The target is the GAIN-B domain of bovine adhesion G protein-coupled receptor E5, with the sequence TYRSLDNTELSLVVQEQGKGNVTVGQSHARMLLDWAVAAAAEESGPTVVGILSSQNMKKLLANASLKLDSEKLKETYKSPVRGAKVTLLSAVSSVFLSNTNTEKLDSNVSFAFALHEQPELKPRQELICAFWKKDSNGNGSWATTGCWKMGRGNGSITCQCSHLSSFAILMAHYDVE

The starting design is a 70-residue minibinder with the sequence SEKEKVEIIKSDLHKRMAKESARILLEAFIEDFGLNDKVRKALMKMLKAFEKLVDNAPFNGKEATAEVND

Backbone model:
């Protein structure tokens, strides 16, 4: 694990064989997955699982947008949602797996993300398990597909995702008409 | 002995894999978020410190970890 003055952490596990769950990460984020998922591509050599977490991303990503599921939000709030303001509440965590297929996992991977602050949610506010998605032009935004919020406790949010990428917890404030 | 050769080879392989994986992960992170030269230099300095710690650490096929202040 690496920690800088900007509170960046790097953790890796290298293992030839294993069973049960493997956990990687430290104070900003932890990833938990079944070793069978980590080693699924196979086999006779070691498998690497890693996570990089950087807490110094809030200013850089201050203007990043969140892709909205407009129909689901309209149903929830019984009115069109014009947009959302988002703020970053956790480190941004990127994951590495020496297994080559991280876009489609055989089973979900669990994450716990420490929150920078413990908000009391007001109406039209939501904590979001989000991942960073880049379009064909190289522009990035937050998205939620394939990730689900499982709970909040001990100063953290637990997420499950069916893919691996770069993740964070956002606070969304929806602009409901 | 043959047993010692196998253990040395496995340890060296694990160290190489940890260093290469760390490099791939950091380089992907830098590119994905379009980080400026100042942050890129800090992260590459972190990577070099991590690699040095991996070279010096006892490594038994478990987690290879390091902390470096920047």
């Amino acid at each position: 694990t690496y920690r800088s003055l900007d509170n960046t952490e790097l953790s890796l596990v290298v293992q030839e064989q294993g069973k049960g769950n493997v956990t990687v990460g430290q104070s900003h984020a932890r990833m938990l997955l079944d070793w069978a998922v980590a080693a699924a591509a196979e086999e006779s050599g070691p498998t690497v699982v890693g996570i990089l977490s950087s807490q110094n991303m809030k200013k850089l990503l201050a203007n990043a947008s969140l892709k909205l599921d407009s129909e689901k939000l309209k149903e929830t709030y019984k009115s069109p949602v014009r947009g959302a303001k988002v703020t970053l509440l956790s480190a941004v965590s990127s994951v590495f797996l020496s297994n080559t297929n991280t876009e489609k996992l055989d089973s979900n991977v669990s994450f716990a993300f420490a929150l920078h602050e413990q908000p009391e949610l007001k109406p039209r506010q939501e904590l979001i398990c989000a991942f960073w998605k880049k379009d064909s032009n190289g522009n990035g935004s937050w998205a939620t597909t394939g990730c689900w919020k499982m709970g909040r406790g001990n100063g953290s949010i637990t997420c499950q995702c069916s893919h691996l990428s770069s993740f964070a917890i956002l606070m969304a404030h929806y602009d409901v008409e | 002995s043959e047993k010692e050769k196998v253990e040395i080879i496995k340890s060296d392989l694990h160290k190489r894999m940890a260093k290469e994986s760390a490099r791939i992960l950091l380089e992907a992170f830098i590119e994905d978020f379009g980080l400026n030269d100042k942050v890129r230099k800090a992260l590459m300095k972190m990577l070099k410190a991590f690699e040095k710690l991996v070279d010096n650490a006892p490594f038994n096929g478990k987690e290879a970890t390091a902390e470096v202040n920047d």

The binder's first helix lies along a largely hydrophobic target surface running from Pro46 and Val48, past Phe96 and Leu52, to Met57 and Trp132. Its second helix meets target Thr8, Leu10 and Leu12, and its C-terminal strand pairs with the target's first residues. All structures and changes in binding described here are computational predictions, untested by experiment. Each design is made from the best design so far and compared with it.

The binder mutation Ala42Gln ranks better and is carried forward. Neither side chain at this second-helix position holds a steady contact with the target. Elsewhere, binder Ala66 loses a backbone hydrogen bond to target Tyr2, and binder Glu67 leaves target Arg3. The contacts do not explain the improvement.

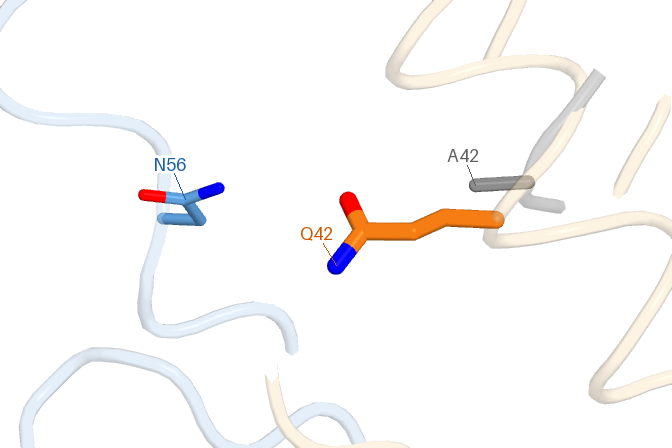
Ala42Gln is shown near target Asn56, with the old side chain in gray, the new one in orange and the target in blue. Throughout, dashed lines are the polar contacts of just the one model drawn; the discussion ignores those that don't recur across predictions.

Ser21Trp with Gly61Tyr ranks worse. In the first helix, Trp21 keeps serine's contacts with target Val48 and Phe96 and adds Ser98, while loop residue Tyr61 grazes target Val14. Binder Ile24 loses target Phe96, and binder His14 loses its hydrogen bond to target Glu16. The bulky indole may unsettle the helix, but neither mutation is tested alone.

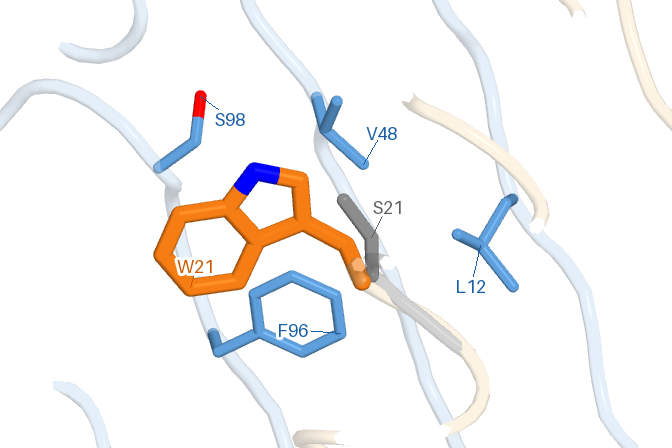
Ser21Trp is shown with target Leu12, Val48, Phe96 and Ser98.

Combining Leu26Phe and Asp70Arg leaves the rank about the same. The first-helix phenylalanine retains target Leu52 and also reaches Leu10. At the C-terminus, Arg70 stays against target Asp6 and adds backbone hydrogen bonds to Asp6, Asn7 and Thr8. The extra contacts bring no net benefit, and this design, like any that only ties, is set aside.

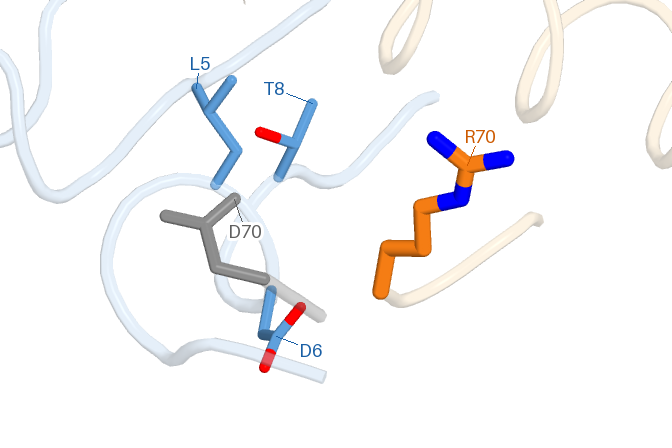
Asp70Arg is shown with target Leu5, Asp6 and Thr8, the old binder overlaid on the new pose.

Leu35Ala ranks level with the best design so far. There, this loop leucine rests against target Met57, whereas alanine has no lasting contact. A salt bridge appears between binder Lys10 and target Glu16, and binder Glu31 and Asp32 gain contacts with target Lys134. Either the leucine contributes little or these gains offset its loss.

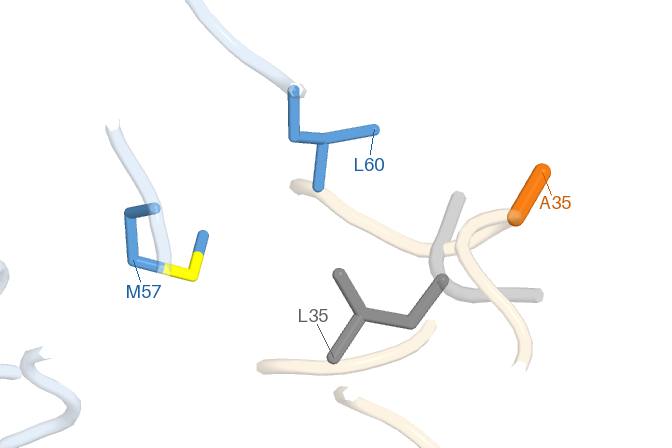
Leu35Ala is shown with target Met57 and Leu60.

With Phe59Met, the rank is essentially unchanged. This loop phenylalanine meets target Val14 in the starting design but has no steady partner in the best design so far, and methionine finds none either. The binder shifts, bringing its Glu4 into a salt bridge with target Arg3, to no evident advantage.

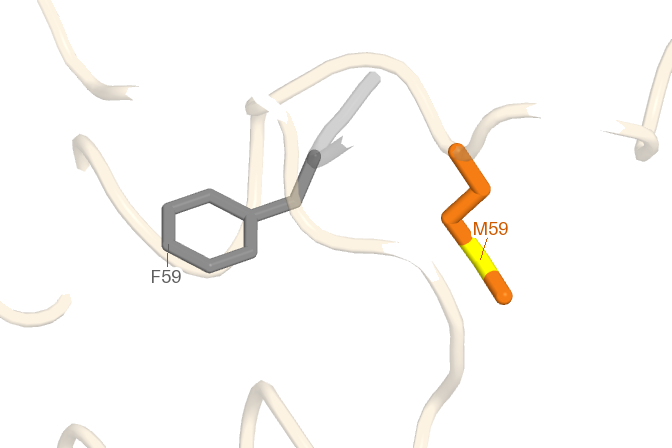
Phe59Met is shown with the old binder overlaid on the new pose.

The pair Met46Tyr and Val68Thr ranks about the same. In the second helix, tyrosine keeps methionine's contacts with target Thr8 and Leu10, extends to Tyr2, Arg3 and Ser4, and hydrogen bonds to the target backbone. In the C-terminal strand, Thr68 lies against target Tyr2, whereas valine only brushed Thr8. The pose shifts and binder His14 loses its packing against target Glu16, possibly cancelling any gain.

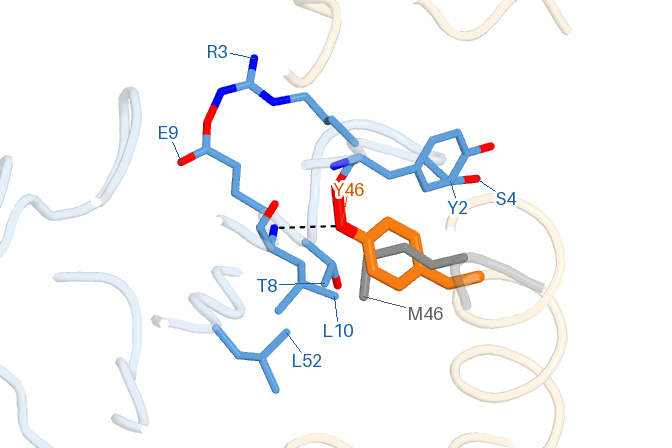
Met46Tyr is shown with target Tyr2, Arg3, Ser4, Thr8 and Leu10.

Met17Tyr together with Ala66Arg makes no clear difference to the rank. Tyrosine covers target Pro46 and Val48 as methionine does, suggesting that this first-helix position has room for a ring. In the C-terminal strand, arginine gives up alanine's marginal contact with target Leu10. As the pose shifts, binder Leu25 gains target Val95 and binder Leu26 loses target Leu52.

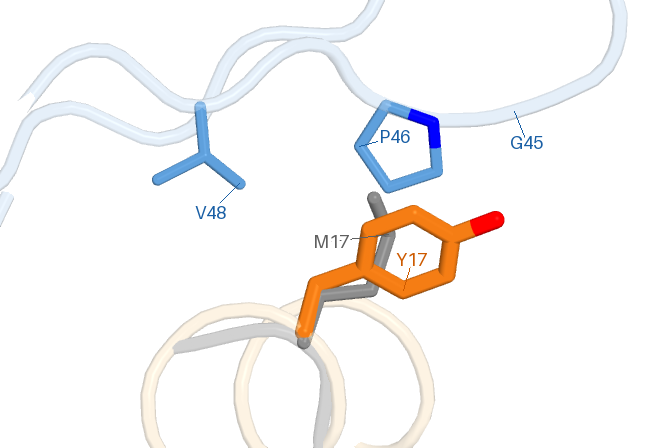
Met17Tyr is shown with target Gly45, Pro46 and Val48.

Asp32Val ranks far worse. Near the end of the first helix, Asp32 makes hydrogen bonds involving the backbone with target Trp132 and Lys134. With valine, the binder cannot be placed reliably, so its new contacts are unknown. A nonpolar, beta-branched residue plausibly disturbs both this polar attachment and the helix that presents it.

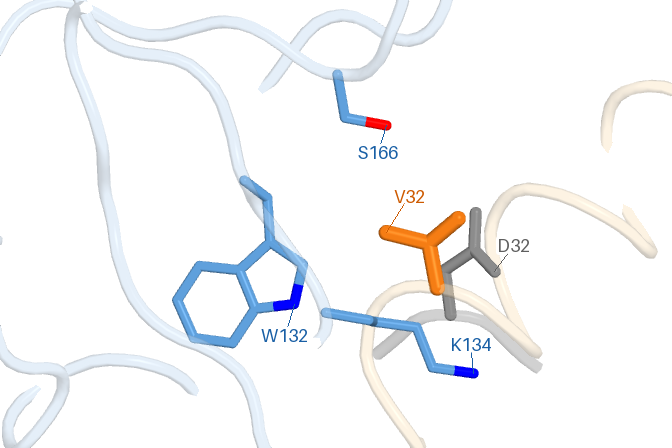
Asp32Val is shown with target Trp132, Lys134 and Ser166.

The design carrying Phe33Leu ranks far worse. The first-helix phenylalanine sits among target Met57, Leu61, Val92, Trp132 and Ser166, while the leucine variant yields no trustworthy model of the complex. Since leucine is also hydrophobic, the pocket probably depends on the size and flat shape of the ring.

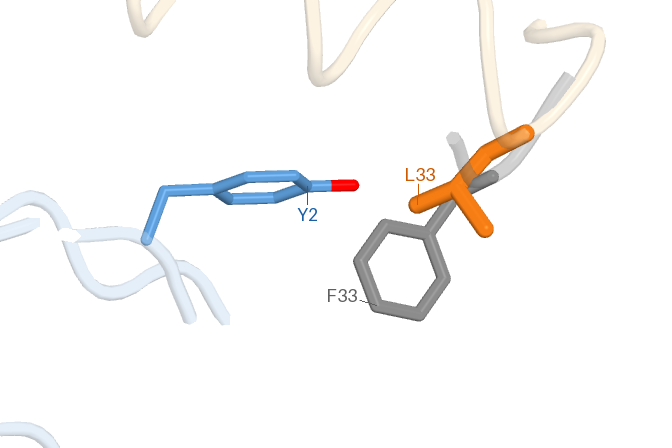
Phe33Leu is shown with target Tyr2, the old binder overlaid on the new pose.

Glu4Ile ranks far better and joins Ala42Gln in the best design so far. The glutamate, in the binder's N-terminal strand, has no stable target contact, and isoleucine only skims target Leu10 and Gln26. The larger change is in the pose: binder Ser1 and Lys3 now pair backbone to backbone with target Asn7 and Thr8, and binder Glu2 rests on Thr8. Isoleucine favors extended conformations, so it may help this segment lie along the target strand, while also removing a charge near target Leu10.

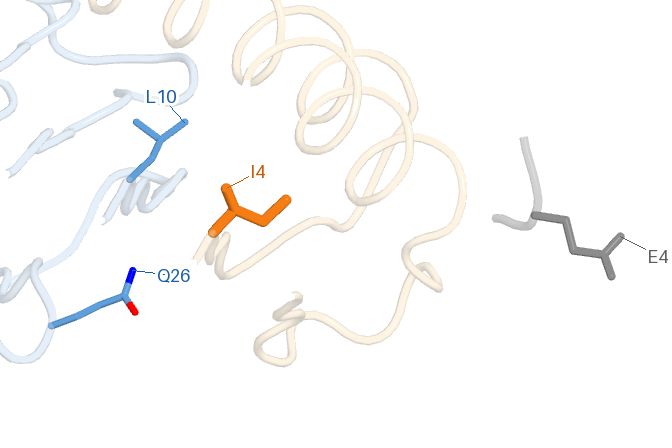
Glu4Ile is shown with target Leu10 and Gln26, the old binder overlaid on the new pose.

On this background, Glu7Lys ranks about the same. Either residue in the N-terminal strand makes main-chain hydrogen bonds with target Leu12 and Val14 and lies against Val13. These contacts need no particular charge, which may be why the reversal is tolerated.

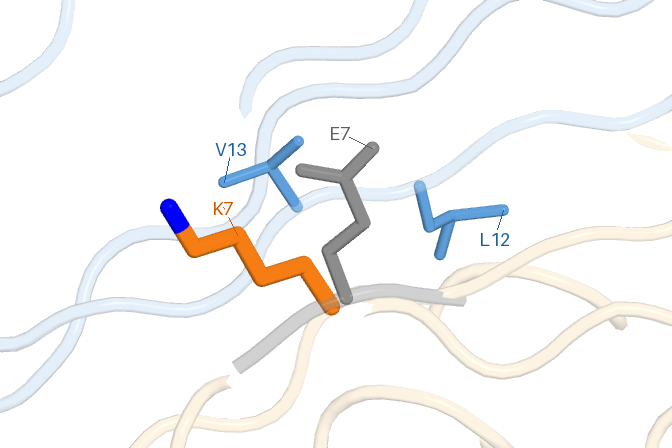
Glu7Lys is shown with target Leu12 and Val13.

Lys3Trp ranks neither better nor worse. This strand position keeps its backbone pairing with target Thr8 and Leu10, and the indole finds no steady packing partner. Its large hydrophobic surface apparently goes unused.

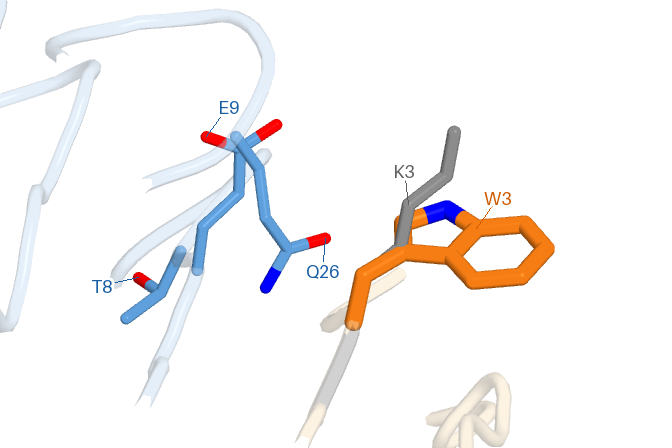
Lys3Trp is shown with target Thr8, Glu9 and Gln26.

When Glu7Lys is combined with Leu26Ile, the rank hardly moves. Lys7 again preserves the strand contacts with target Leu12, Val13 and Val14. In the first helix, leucine's packing against target Leu52 gives way to glancing contacts with Leu10 and Leu52, so a somewhat looser fit here seems acceptable.

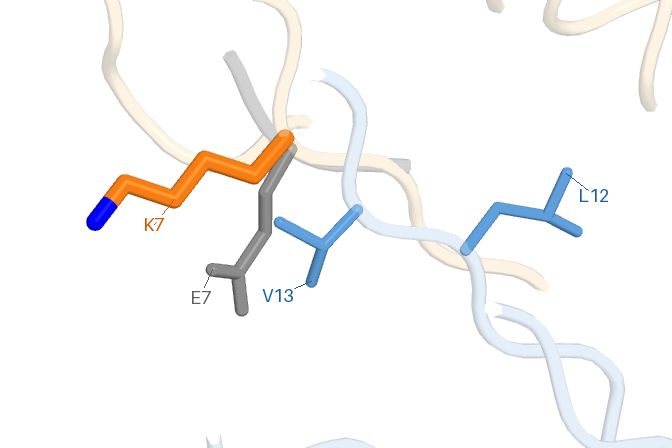
Glu7Lys, from the double mutant, is shown with target Leu12 and Val13.

Lys3Arg ties with the best design so far. Arginine retains the backbone bonds to target Thr8 and Leu10, and adds a salt bridge to Glu9 and a hydrogen bond to Ser27. Binder Glu2, Leu25 and Met46 each lose some packing. Those losses, or the cost of stripping water from charged groups, may balance the new bonds.

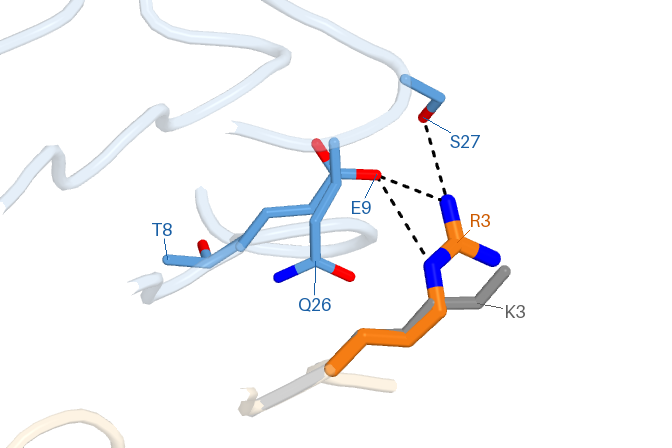
Lys3Arg is shown with target Thr8, Glu9, Gln26 and Ser27.

At the same position, Lys3Asn ranks about the same. Asparagine keeps the main-chain pairing with target Leu10, now bonds to the Thr8 backbone through its side chain, and contacts Glu9 and Gln26. Binder Ser1 loses its pairing with target Asn7. With lysine, tryptophan, arginine and asparagine ranking alike, side-chain identity appears to matter little here.

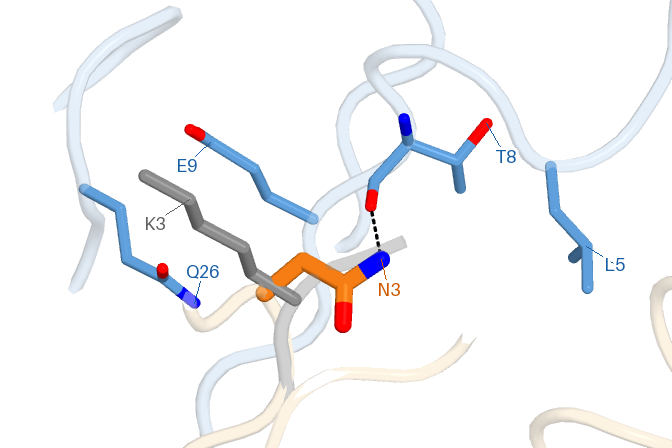
Lys3Asn is shown with target Leu5, Thr8, Glu9 and Gln26.

Glu7Leu with Ile8Gly ranks better, and both mutations are carried forward. Leu7 keeps glutamate's backbone bonds to target Leu12 and Val14 and its contact with Val13. In the adjoining loop, Gly8 scarcely reaches target Val14, against which isoleucine packed. Leucine may suit the nonpolar target Val13 better than glutamate or lysine, or glycine may ease the turn out of the strand. No new contact explains the gain, and neither mutation can be credited alone.

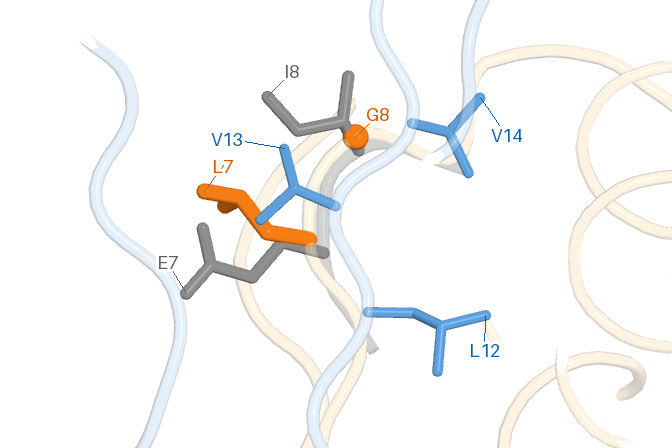
Glu7Leu and Ile8Gly are shown with target Leu12, Val13 and Val14.

Leu25Ile leaves the rank much as it was. From the middle of the first helix, both isomers contact target Ile51, Leu52, Ser94, Val95 and Phe96. This patch seems to accept either branching pattern when hydrophobic volume is conserved.

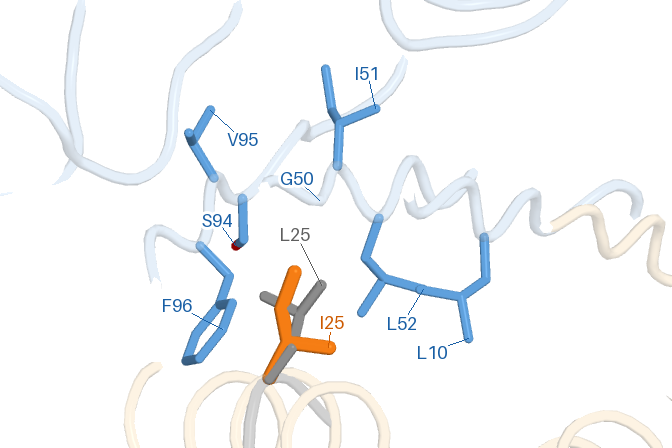
Leu25Ile is shown with target Ile51, Leu52, Ser94, Val95 and Phe96.

Gln42Glu ranks on a par with the best design so far. In the current pose, the second-helix glutamine lightly touches target Ser4, Leu5 and Asp6. Glutamate settles against target Arg3 and Ser4 and hydrogen bonds to the backbone of Ser4 and Leu5. Such bonds to a probably flexible segment may offer little over bonds to water.

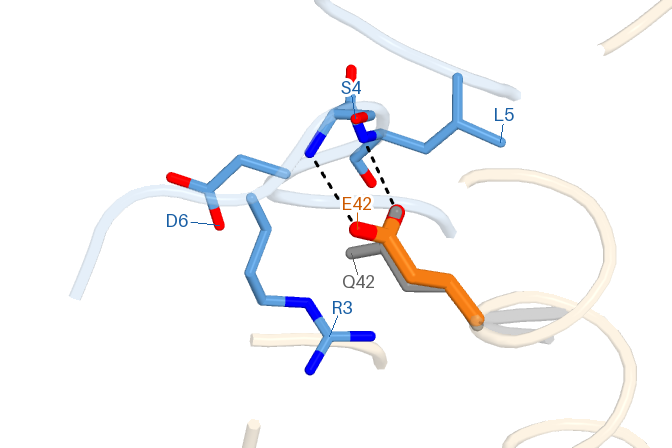
Gln42Glu is shown with target Arg3, Ser4, Leu5 and Asp6.

Leu13Ser produces no appreciable change in rank. Early in the first helix, leucine leans on target Pro46, a contact that the small, polar serine loses. Meanwhile, binder Ile4 packs against target Leu10 and binder Asp70 forms a salt bridge with target Arg3. The lost contact may be peripheral, or compensated by these gains.

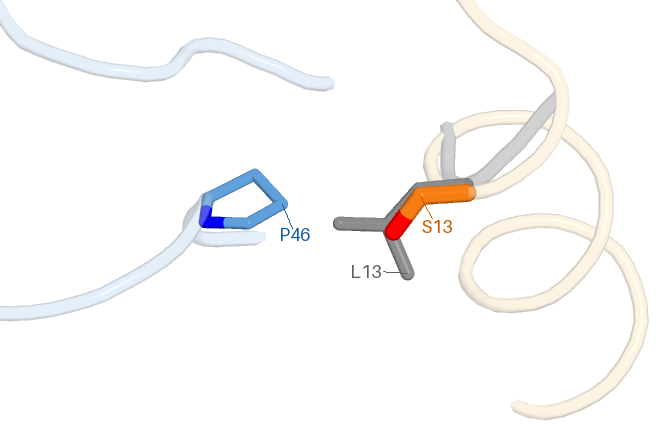
Leu13Ser is shown with target Pro46.

The best design overall carries Glu4Ile, Glu7Leu, Ile8Gly and Ala42Gln. It ranks far better than the start and has a confidently predicted interface. Its sequence is SEKIKVLGIKSDLHKRMAKESARILLEAFIEDFGLNDKVRKQLMKMLKAFEKLVDNAPFNGKEATAEVND

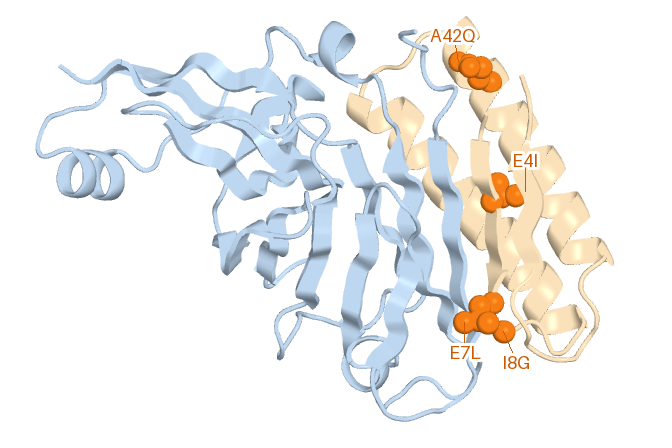
The final complex is shown with the target in pale blue, the binder in pale orange and the side chains that differ from the start as orange spheres.

Against this target, the predictions favor a hydrophobic helix face combined with a strand that pairs along target residues 7 to 14. Binder Met17, Ser21, Ile24, Leu25, Leu26 and Phe29 cover the surface around target Val48, Leu52 and Phe96. Binder His14 bonds to target Glu16, and binder Met46 and Phe50 cover target Leu10. The most sensitive positions tested are binder 32 and 33, where the models favor aspartate beside target Trp132 and Lys134, and phenylalanine in the neighboring pocket. Valine at 32 and leucine at 33 are best avoided, as is tryptophan at 21 combined with tyrosine at 61. Binder positions 17, 25 and 26 tolerate the similar-sized or aromatic replacements tried.

In the binder's N-terminal strand, the predictions favor isoleucine over glutamate at position 4, and leucine at 7 together with glycine in the loop at 8. In the second helix, glutamine at 42 is preferred to alanine, for unclear reasons, and glutamate serves about as well. Added polar contacts at binder positions 3, 42, 46 and 70 bring no clear gain in predicted binding in the designs tested, so the priorities appear to be preserving the helix anchor and supporting the strand's backbone pairing.